A phenylalanine on a strand of the target lay between the site's helices and a proline-bearing loop. The target was large ribosomal subunit protein uL13 from Candidatus Roizmanbacteria, and its partner was an 88-residue helical minibinder. All structures and binding effects described here were inferred by computation, not observed.

Target sequence: MSNLTKITKPISVTDIQQAWHLVDMKGKVLGRELPRISTLLQGKHKPTYVPNIDSGDYVVVINASHLLLTGDKMNTKMYDHFSGYPGGLKKTKASDLLEHSPARMVVNGVGGMLPKNKLRDKRLARLFVFADDKHPYTAEFAKK

Starting binder: QSILEIFEKAQELINYIQDKQKDPKDIIKEIEEALEEDESVPESMKELFKEFLKENWPKLKKIKEDFSIKLFIIKNEFLQWLFDKLNQ

This is the structural model for those sequences.
Amino acid sequence: MSNLTKITKPISVTDIQQAWHLVDMKGKVLGRELPRISTLLQGKHKPTYVPNIDSGDYVVVINASHLLLTGDKMNTKMYDHFSGYPGGLKKTKASDLLEHSPARMVVNGVGGMLPKNKLRDKRLARLFVFADDKHPYTAEFAKK
Amino acid sequence: QSILEIFEKAQELINYIQDKQKDPKDIIKEIEEALEEDESVPESMKELFKEFLKENWPKLKKIKEDFSIKLFIIKNEFLQWLFDKLNQ
């Protein structure tokens, strides 16, 4: 129902409370994008933000397999206990984890930035991470 | 069933599981119990999720993260697995 001409008029009380945000990680440094993702999931970008109320938005991260790390962390950072697919990778270098499960790299970083409270699960439930640019939520971004 | 409808039902399953999970000693067992309880989730979706768990259990069992992160990983891996399976 929304269109841009309604931006110059009062927004009705039935307005959509939760928006969908796309974060494209292609060529992006993970640590530099994490604060934005965390802010969106918490709803801190909204002027109506209150810490005790779950007002966060949905975030779809795409091209997670193309994310970058600063320095040489891609070659030196290790993730313990990643068991990946068959092949016995029990301790995984960041570059190998990126190949098999980039979503784990993203959620590990986001989880570290989210307050550890009762809302954390609900906030992470609104995060979706896909390795390439193909995802099932295209309709949520086309509604405008 | 279209791909979009199947994915919407999968998301409903995940939301239901998250609403039921509070303090799991064994998150996979809690998920299985929640699936058995919820009559609103289509049986085909319950079977797809069980298939996902069977194929990925060794990996999922070894995740050493707090509960919230572990639940996210299970959800996100299932949705990615399902999306890949349906687009084959």
């Amino acid at each position: 129902m929304s269109n841009l001409t309604k931006i110059t008029k009062p927004i009705s009380v039935t307005d959509i409370q939760q928006a969908w945000h796309l974060v494209d990680m292609k060529g992006k440094v993970l640590g530099r994008e994490l604060p934005r993702i965390s802010t969106l999931l918490q709803g801190k970008h909204k002027p109506t933000y209150v810490p005790n109320i779950d007002s966060g938005d949905y975030v779809v991260v795409i091209n997670a397999s193309h994310l970058l790390l600063t320095g040489d962390k891609m070659n030196t950072k290790m993730y313990d206990h990643f068991s990946g697919y068959p092949g016995g990778l029990k301790k995984t270098k960041a570059s190998d984890l990126l190949e098999h499960s980039p979503a784990r790299m993203v959620v590990n970083g986001v989880g570290g930035m989210l307050p550890k409270n009762k809302l954390r699960d609900k906030r992470l439930a609104r995060l979706f991470v896909f390795a390439d640019d193909k995802h099932p939520y295209t309709a949520e971004f086309a509604k405008k | 069933q279209s791909i979009l409808e199947i994915f919407e039902k999968a998301q409903e399953l995940i939301n239901y599981i998250q609403d039921k999970q509070k303090d799991p000693k064994d998150i996979i067992k809690e998920i299985e119990e929640a699936l058995e309880e919820d009559e609103s989730v289509p049986e085909s979706m319950k079977e797809l999720f069980k298939e996902f768990l069977k194929e990925n259990w060794p990996k999922l069992k070894k995740i050493k993260e707090d509960f919230s992160i572990k639940l996210f990983i299970i959800k996100n891996e299932f949705l990615q697995w399902l999306f890949d399976k349906l687009n084959q």

That phenylalanine, F128, was covered by binder Q11 from helix 1 and by K75 and L79 from helix 4. Each mutant was compared with the parent sequence, meaning the best design up to that point.

## Mutant 1: I69V/N76I

Computationally, the binder carrying I69V/N76I bound far less well than the parent sequence. I69 had rested against target V107, and N76 had hydrogen-bonded to the backbone of target V129. Valine has less reach and isoleucine lacks a hydrogen-bonding side chain, so either edit could explain why no reliable complex emerged.

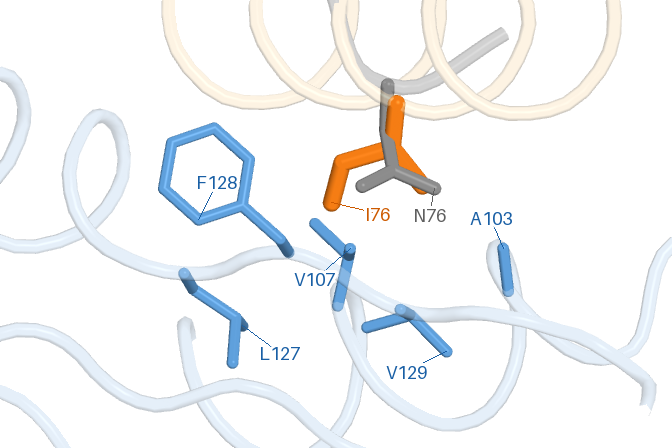
N76I near target V107, F128 and V129, with the old side chain gray, the new one orange and target residues blue. Only one of the repeated predictions is pictured each time, with dashes for its possible hydrogen bonds; the discussion ignores those that don't recur across predictions.

## Mutant 2: Q11N/K64E

The Q11N/K64E variant was predicted to bind less strongly than the parent sequence. Q11 had leaned on target F128, while the loop residue K64 only grazed target H81. The mutant could not be placed confidently, leaving the shorter amide and the reversed charge unresolved as causes.

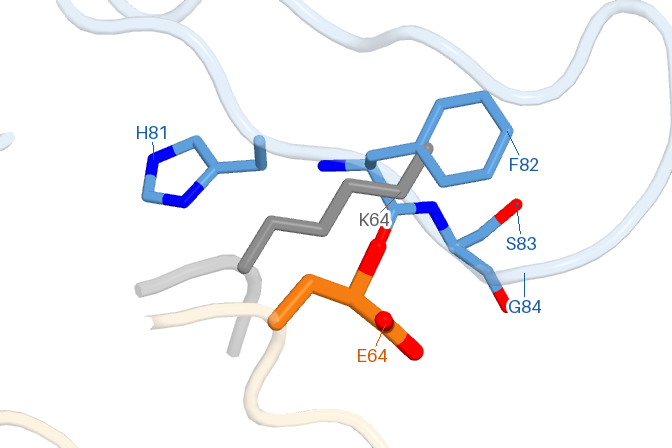
K64E beside target H81, F82 and S83.

## Mutant 3: L4Y/F72L

With L4Y/F72L, predicted binding went down. L4 had scarcely reached target P136, whereas F72, on helix 4, lay against target V107, L124, L127 and V129. Leucine may have covered that hydrophobic patch poorly, though the bulky Y4 could also have contributed, and the binding mode was uncertain.

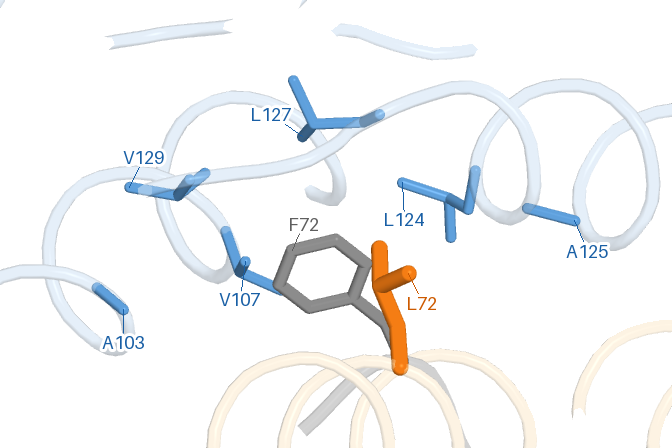
F72L among target V107, L124, L127 and V129.

## Mutant 4: D19A/F83Y

The D19A/F83Y variant engaged the modelled target about as strongly as the parent sequence did. A19 gave up a marginal contact with target K122. Y83 lay against target K134, H135 and P136 just as F83 had, suggesting room for a hydroxyl at this end of helix 4.

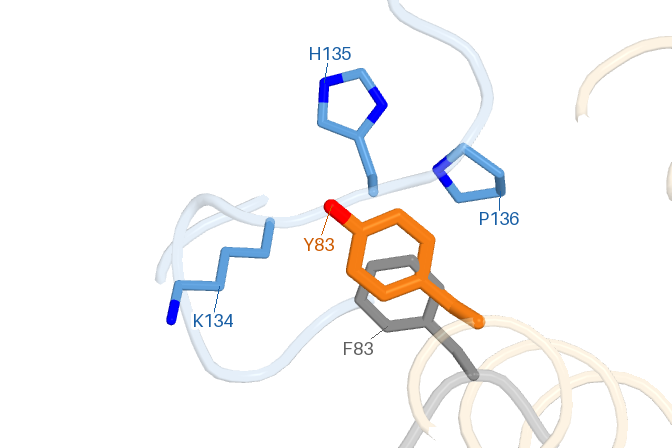
F83Y against target K134, H135 and P136.

## Mutant 5: I63D/F72D

I63D/F72D was, by computation, a large regression from the parent sequence, and yielded no dependable complex. I63 had made no lasting contact with the target. Replacing F72 with aspartate brought a charge to the hydrophobic patch, where shedding water is costly, and this seemed the likelier cause.

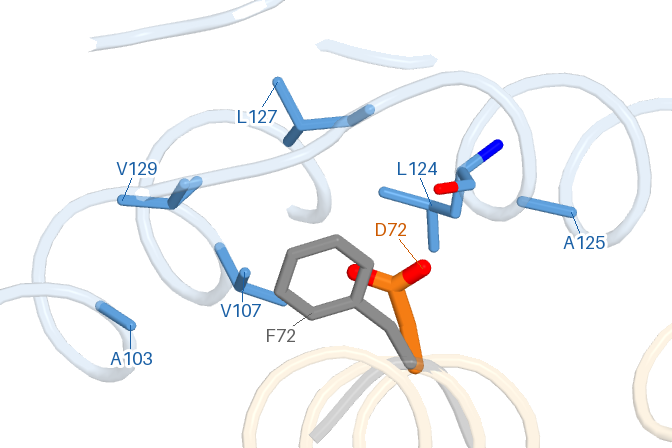
F72D at the patch formed by target V107, L124, L127 and V129.

## Mutant 6: K64E/L79K

The binder bearing K64E/L79K was expected to hold the target far less tightly than the parent sequence, and found no convincing position. L79 had offered a nonpolar surface to target F128, which a charged lysine might replace badly. However, K64E had now appeared in two weaker mutants and could have shared the blame.

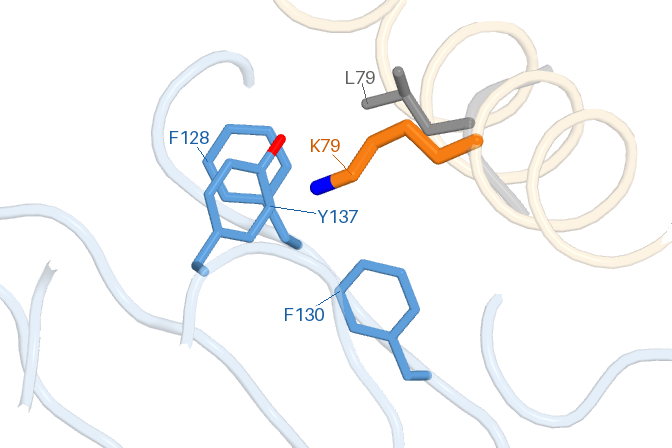
L79K near target F128, F130 and Y137, with the variant laid onto the earlier design's pose.

## Mutant 7: E12K/E77D

Computationally, the binder carrying E12K/E77D bound better than the parent sequence. Position 12 stayed clear of the target. On helix 4, E77 had merely brushed target S101, but the shorter D77 formed a salt bridge with target R104, a plausible source of the gain. Both edits were carried forward.

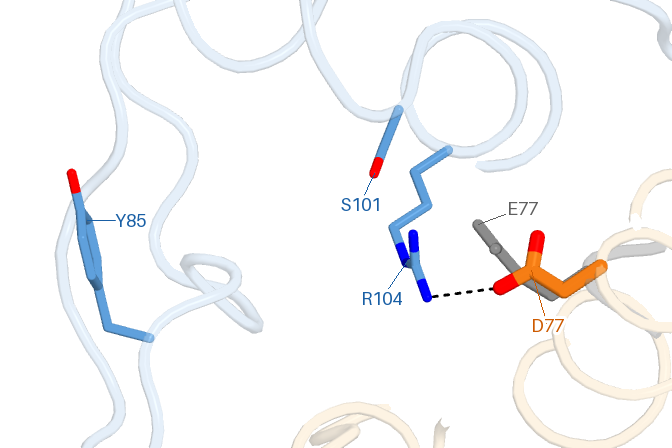
E77D beside target S101 and R104.

## Mutant 8: F7H/Q21R

The F7H/Q21R variant appeared in the model to bind less strongly than the parent sequence. H7, on helix 1, retained the contact of F7 with target P136 and added target F130, while position 21 remained away from the interface. Elsewhere, binder Q11 left target F128 and binder F72 left target V107, so the more polar ring may have reseated the binder.

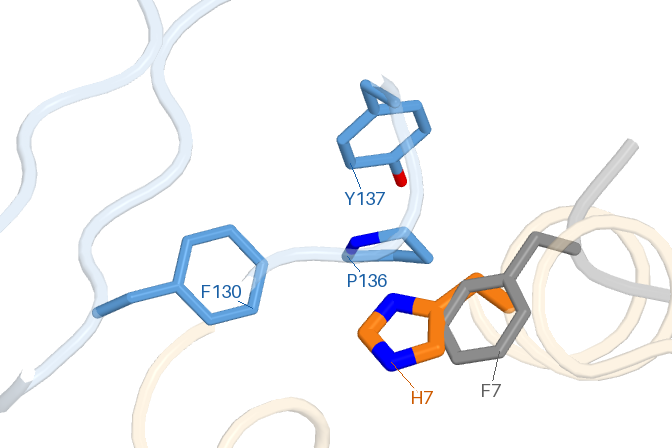
F7H near target F130, P136 and Y137.

## Mutant 9: I73Q/Q80R

With I73Q/Q80R, predicted binding fell sharply, and no trustworthy complex was obtained. I73 had lain against target R104, whose aliphatic stem can suit a nonpolar neighbour. Q80 had only skirted target V129, F130 and A131. Either the added polarity at 73 or the larger, charged residue at 80 could have unsettled helix 4.

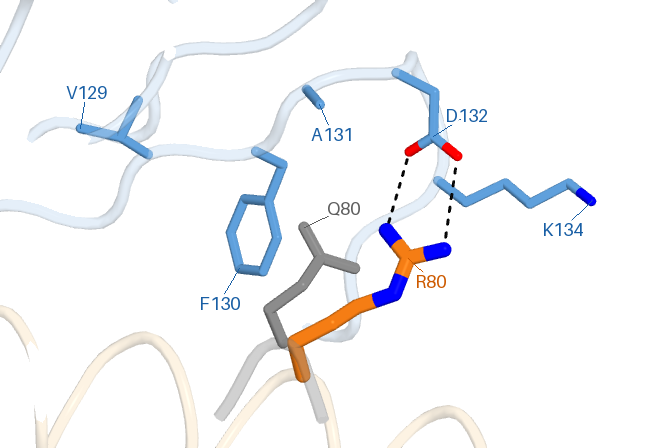
Q80R alongside target V129, F130 and A131.

## Mutant 10: F7N/Q80E

The F7N/Q80E variant was computed to engage the target much less strongly than the parent sequence did. Asparagine removed the ring that had rested on target P136, and glutamate introduced a charge near target V129 through A131. The mutant's placement was too uncertain to separate these effects.

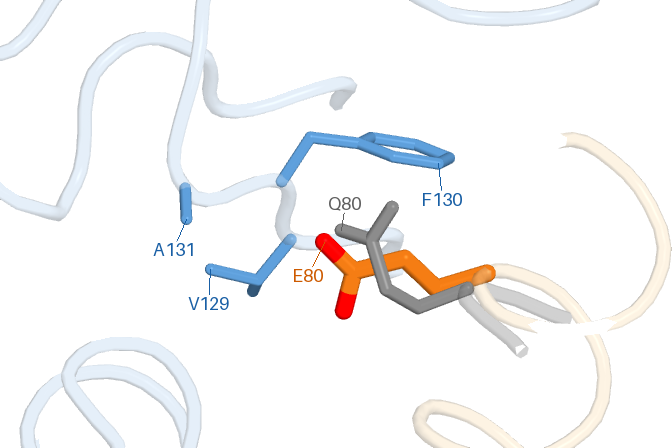
Q80E alongside target V129, F130 and A131.

## Mutant 11: Q18I/I28K

Q18I/I28K was a predicted improvement on the parent sequence. Q18, on helix 1, had hydrogen-bonded to the backbone of target D121, yet neither I18 nor either residue at 28, on helix 2, held a steady contact. The contacts did not explain the gain. Both edits were retained.

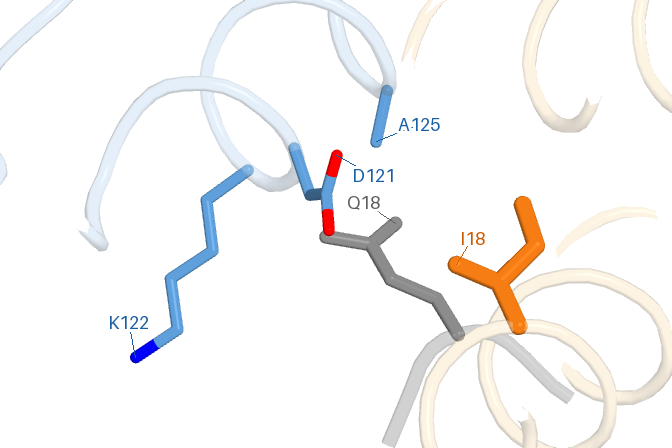
Q18I near target D121, K122 and A125.

## Mutant 12: L4V/Q21I

The binder bearing L4V/Q21I engaged the target more tightly in the model than the parent sequence did. V4, like L4, only grazed target A139, and position 21 still made no regular contact. The effect was perhaps indirect: binder K62 gained target H81, and binder F72 shifted from target V107 and L127 toward D121. This mutant became the parent sequence.

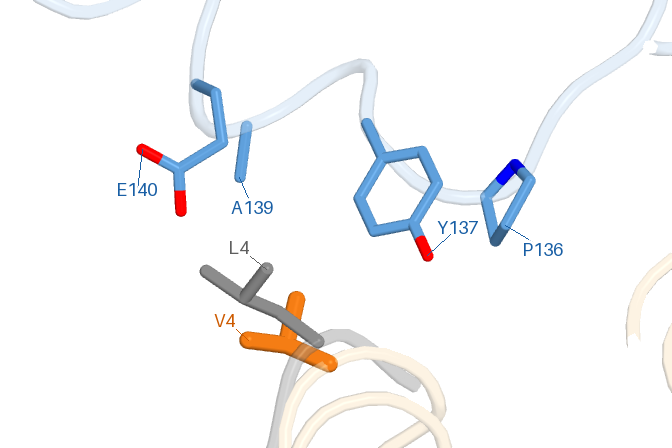
L4V near target P136, Y137, A139 and E140.

## Mutant 13: K64R/I73Q

Computationally, the binder carrying K64R/I73Q bound far worse than the parent sequence. K64 had by now settled against target D80, F82 and L89, but R64 abandoned them and hardly reached target D121. Q73 kept the contacts of I73 with target R104 and V107 and added a hydrogen bond to the R104 backbone. The lost loop packing probably mattered, although both mutants containing I73Q had fared badly.

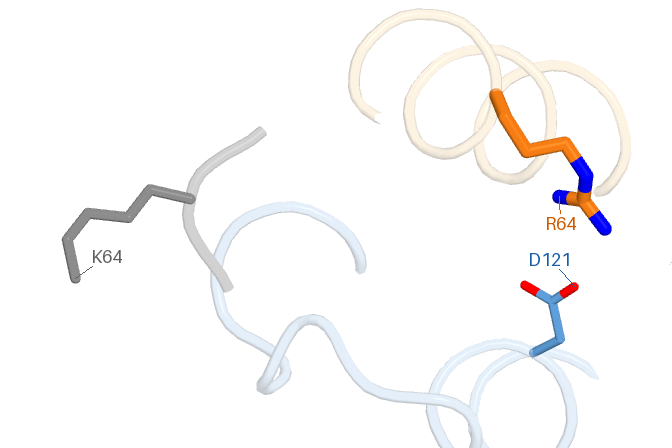
K64R near target D121, with the old binder laid onto the new pose.

## Mutant 14: K62R/F83N

The K62R/F83N variant was predicted to bind about as strongly as the parent sequence. K62, on helix 3, had rested on target H81 and F82 and paired backbones with F82; R62 instead hydrogen-bonded to the backbone of target G84. N83 exchanged the ring's packing for contact with target F130 and a hydrogen bond to the target K134 backbone. Gains and losses may have cancelled, and neither edit was kept.

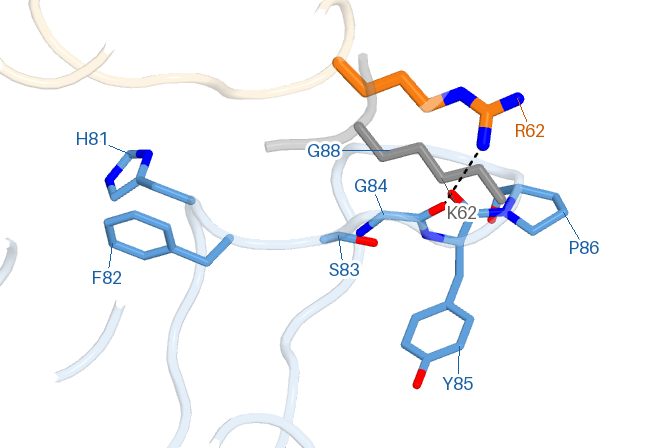
K62R beside target H81, F82 and G84.

## Mutant 15: I63L/Q80D

With I63L/Q80D, predicted binding dropped steeply. L63 packed against target R104, which I63 had only brushed, and D80 preserved the hydrogen bond of Q80 to the target A131 backbone. However, binder D84 now lay close to target D132. Repulsion between these acids, perhaps aggravated by the new charge at 80, offered one explanation.

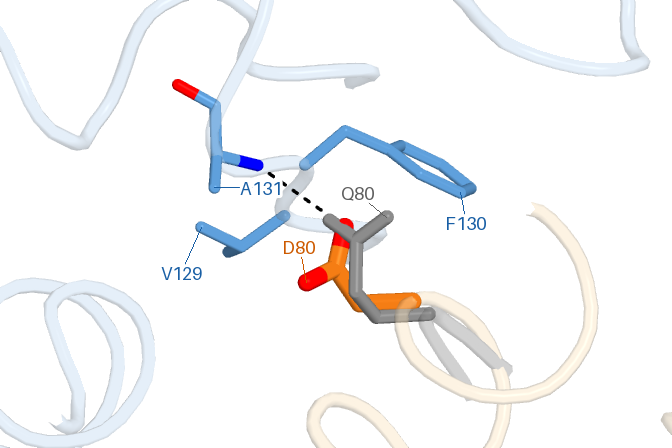
Q80D alongside target V129, F130 and A131.

## Mutant 16: K62P/F72L

The K62P/F72L variant engaged the modelled target far less strongly than the parent sequence did. P62 preserved the contacts of K62, including the backbone hydrogen bond to target F82. L72 reached only target L124, whereas F72 had also covered D121 and A125. This pointed to the missing ring, in agreement with mutants 3 and 5, though proline might also have strained helix 3.

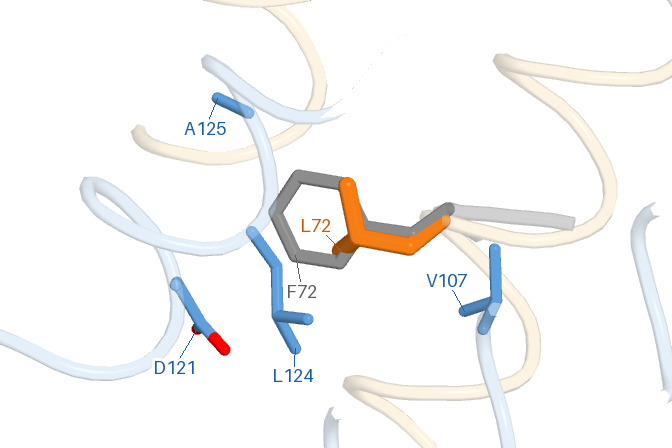
F72L near target D121, L124 and A125.

## Mutant 17: A10G/Q11N

A10G/Q11N was a computed improvement on the parent sequence. Position 10 stayed off the target. N11 remained on target F128 but lost the packing and hydrogen bond of Q11 with target Y137. Binder E8 took up hydrogen bonding to Y137, while binder V4 gained target P136 and binder F7 gained target F130, suggesting that helix 1 had resettled. Both edits were kept. Since Q11N had also been in the weaker mutant 2, that loss may have reflected K64E or the different background.

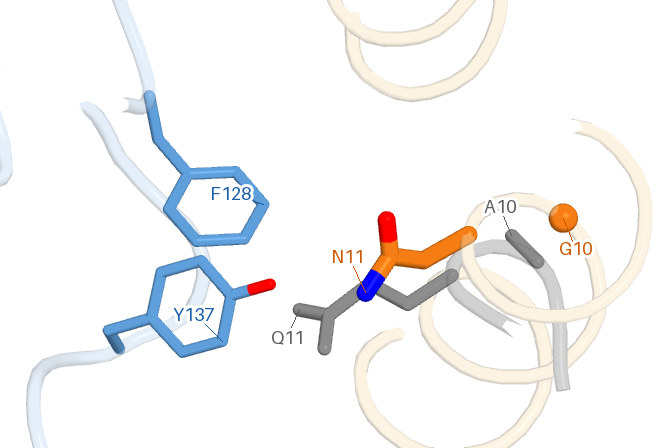
Q11N and A10G near target F128 and Y137.

## The resulting binder

Mutant 17 was the best design overall, carrying L4V/A10G/Q11N/E12K/Q18I/Q21I/I28K/E77D. Its interface was modelled with confidence, and its predicted binding far exceeded that of the starting binder.

Final binder: QSIVEIFEKGNKLINYIIDKIKDPKDIKKEIEEALEEDESVPESMKELFKEFLKENWPKLKKIKEDFSIKLFIIKNDFLQWLFDKLNQ

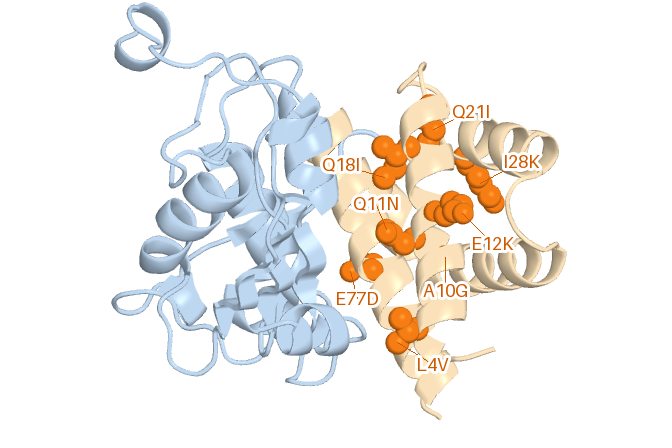
The final complex, with the target pale blue, the binder pale orange and side chains that differ from the start as orange spheres.

## What the target favored

Because edits came in pairs, preferences at single positions remained inferences. The predictions favored a helix 4 with phenylalanine at 72 against target D121, L124 and A125, isoleucine at 73 against target R104 and V107, and leucine at 79 on target F128. They also favored retaining binder I69 and the neutral amides N76 and Q80, which hydrogen-bonded to the backbone of target V129 and A131. A short acid suited binder position 77, which ended up hydrogen-bonded to target S101.

In the preceding loop, binder K64 lay against target D80, F82 and L89, while binder E65 and D66, never edited, paired with target R104 and R120. On helix 1, the models favored phenylalanine at 7 against target F130, P136 and Y137, with a neutral amide at 11 on target F128. Binder position 83 appeared tolerant of tyrosine or asparagine.

The predictions argued against leucine or aspartate at binder position 72, glutamine at 73, a charge at 79 or 80, a polar residue at 7, and glutamate or arginine at 64.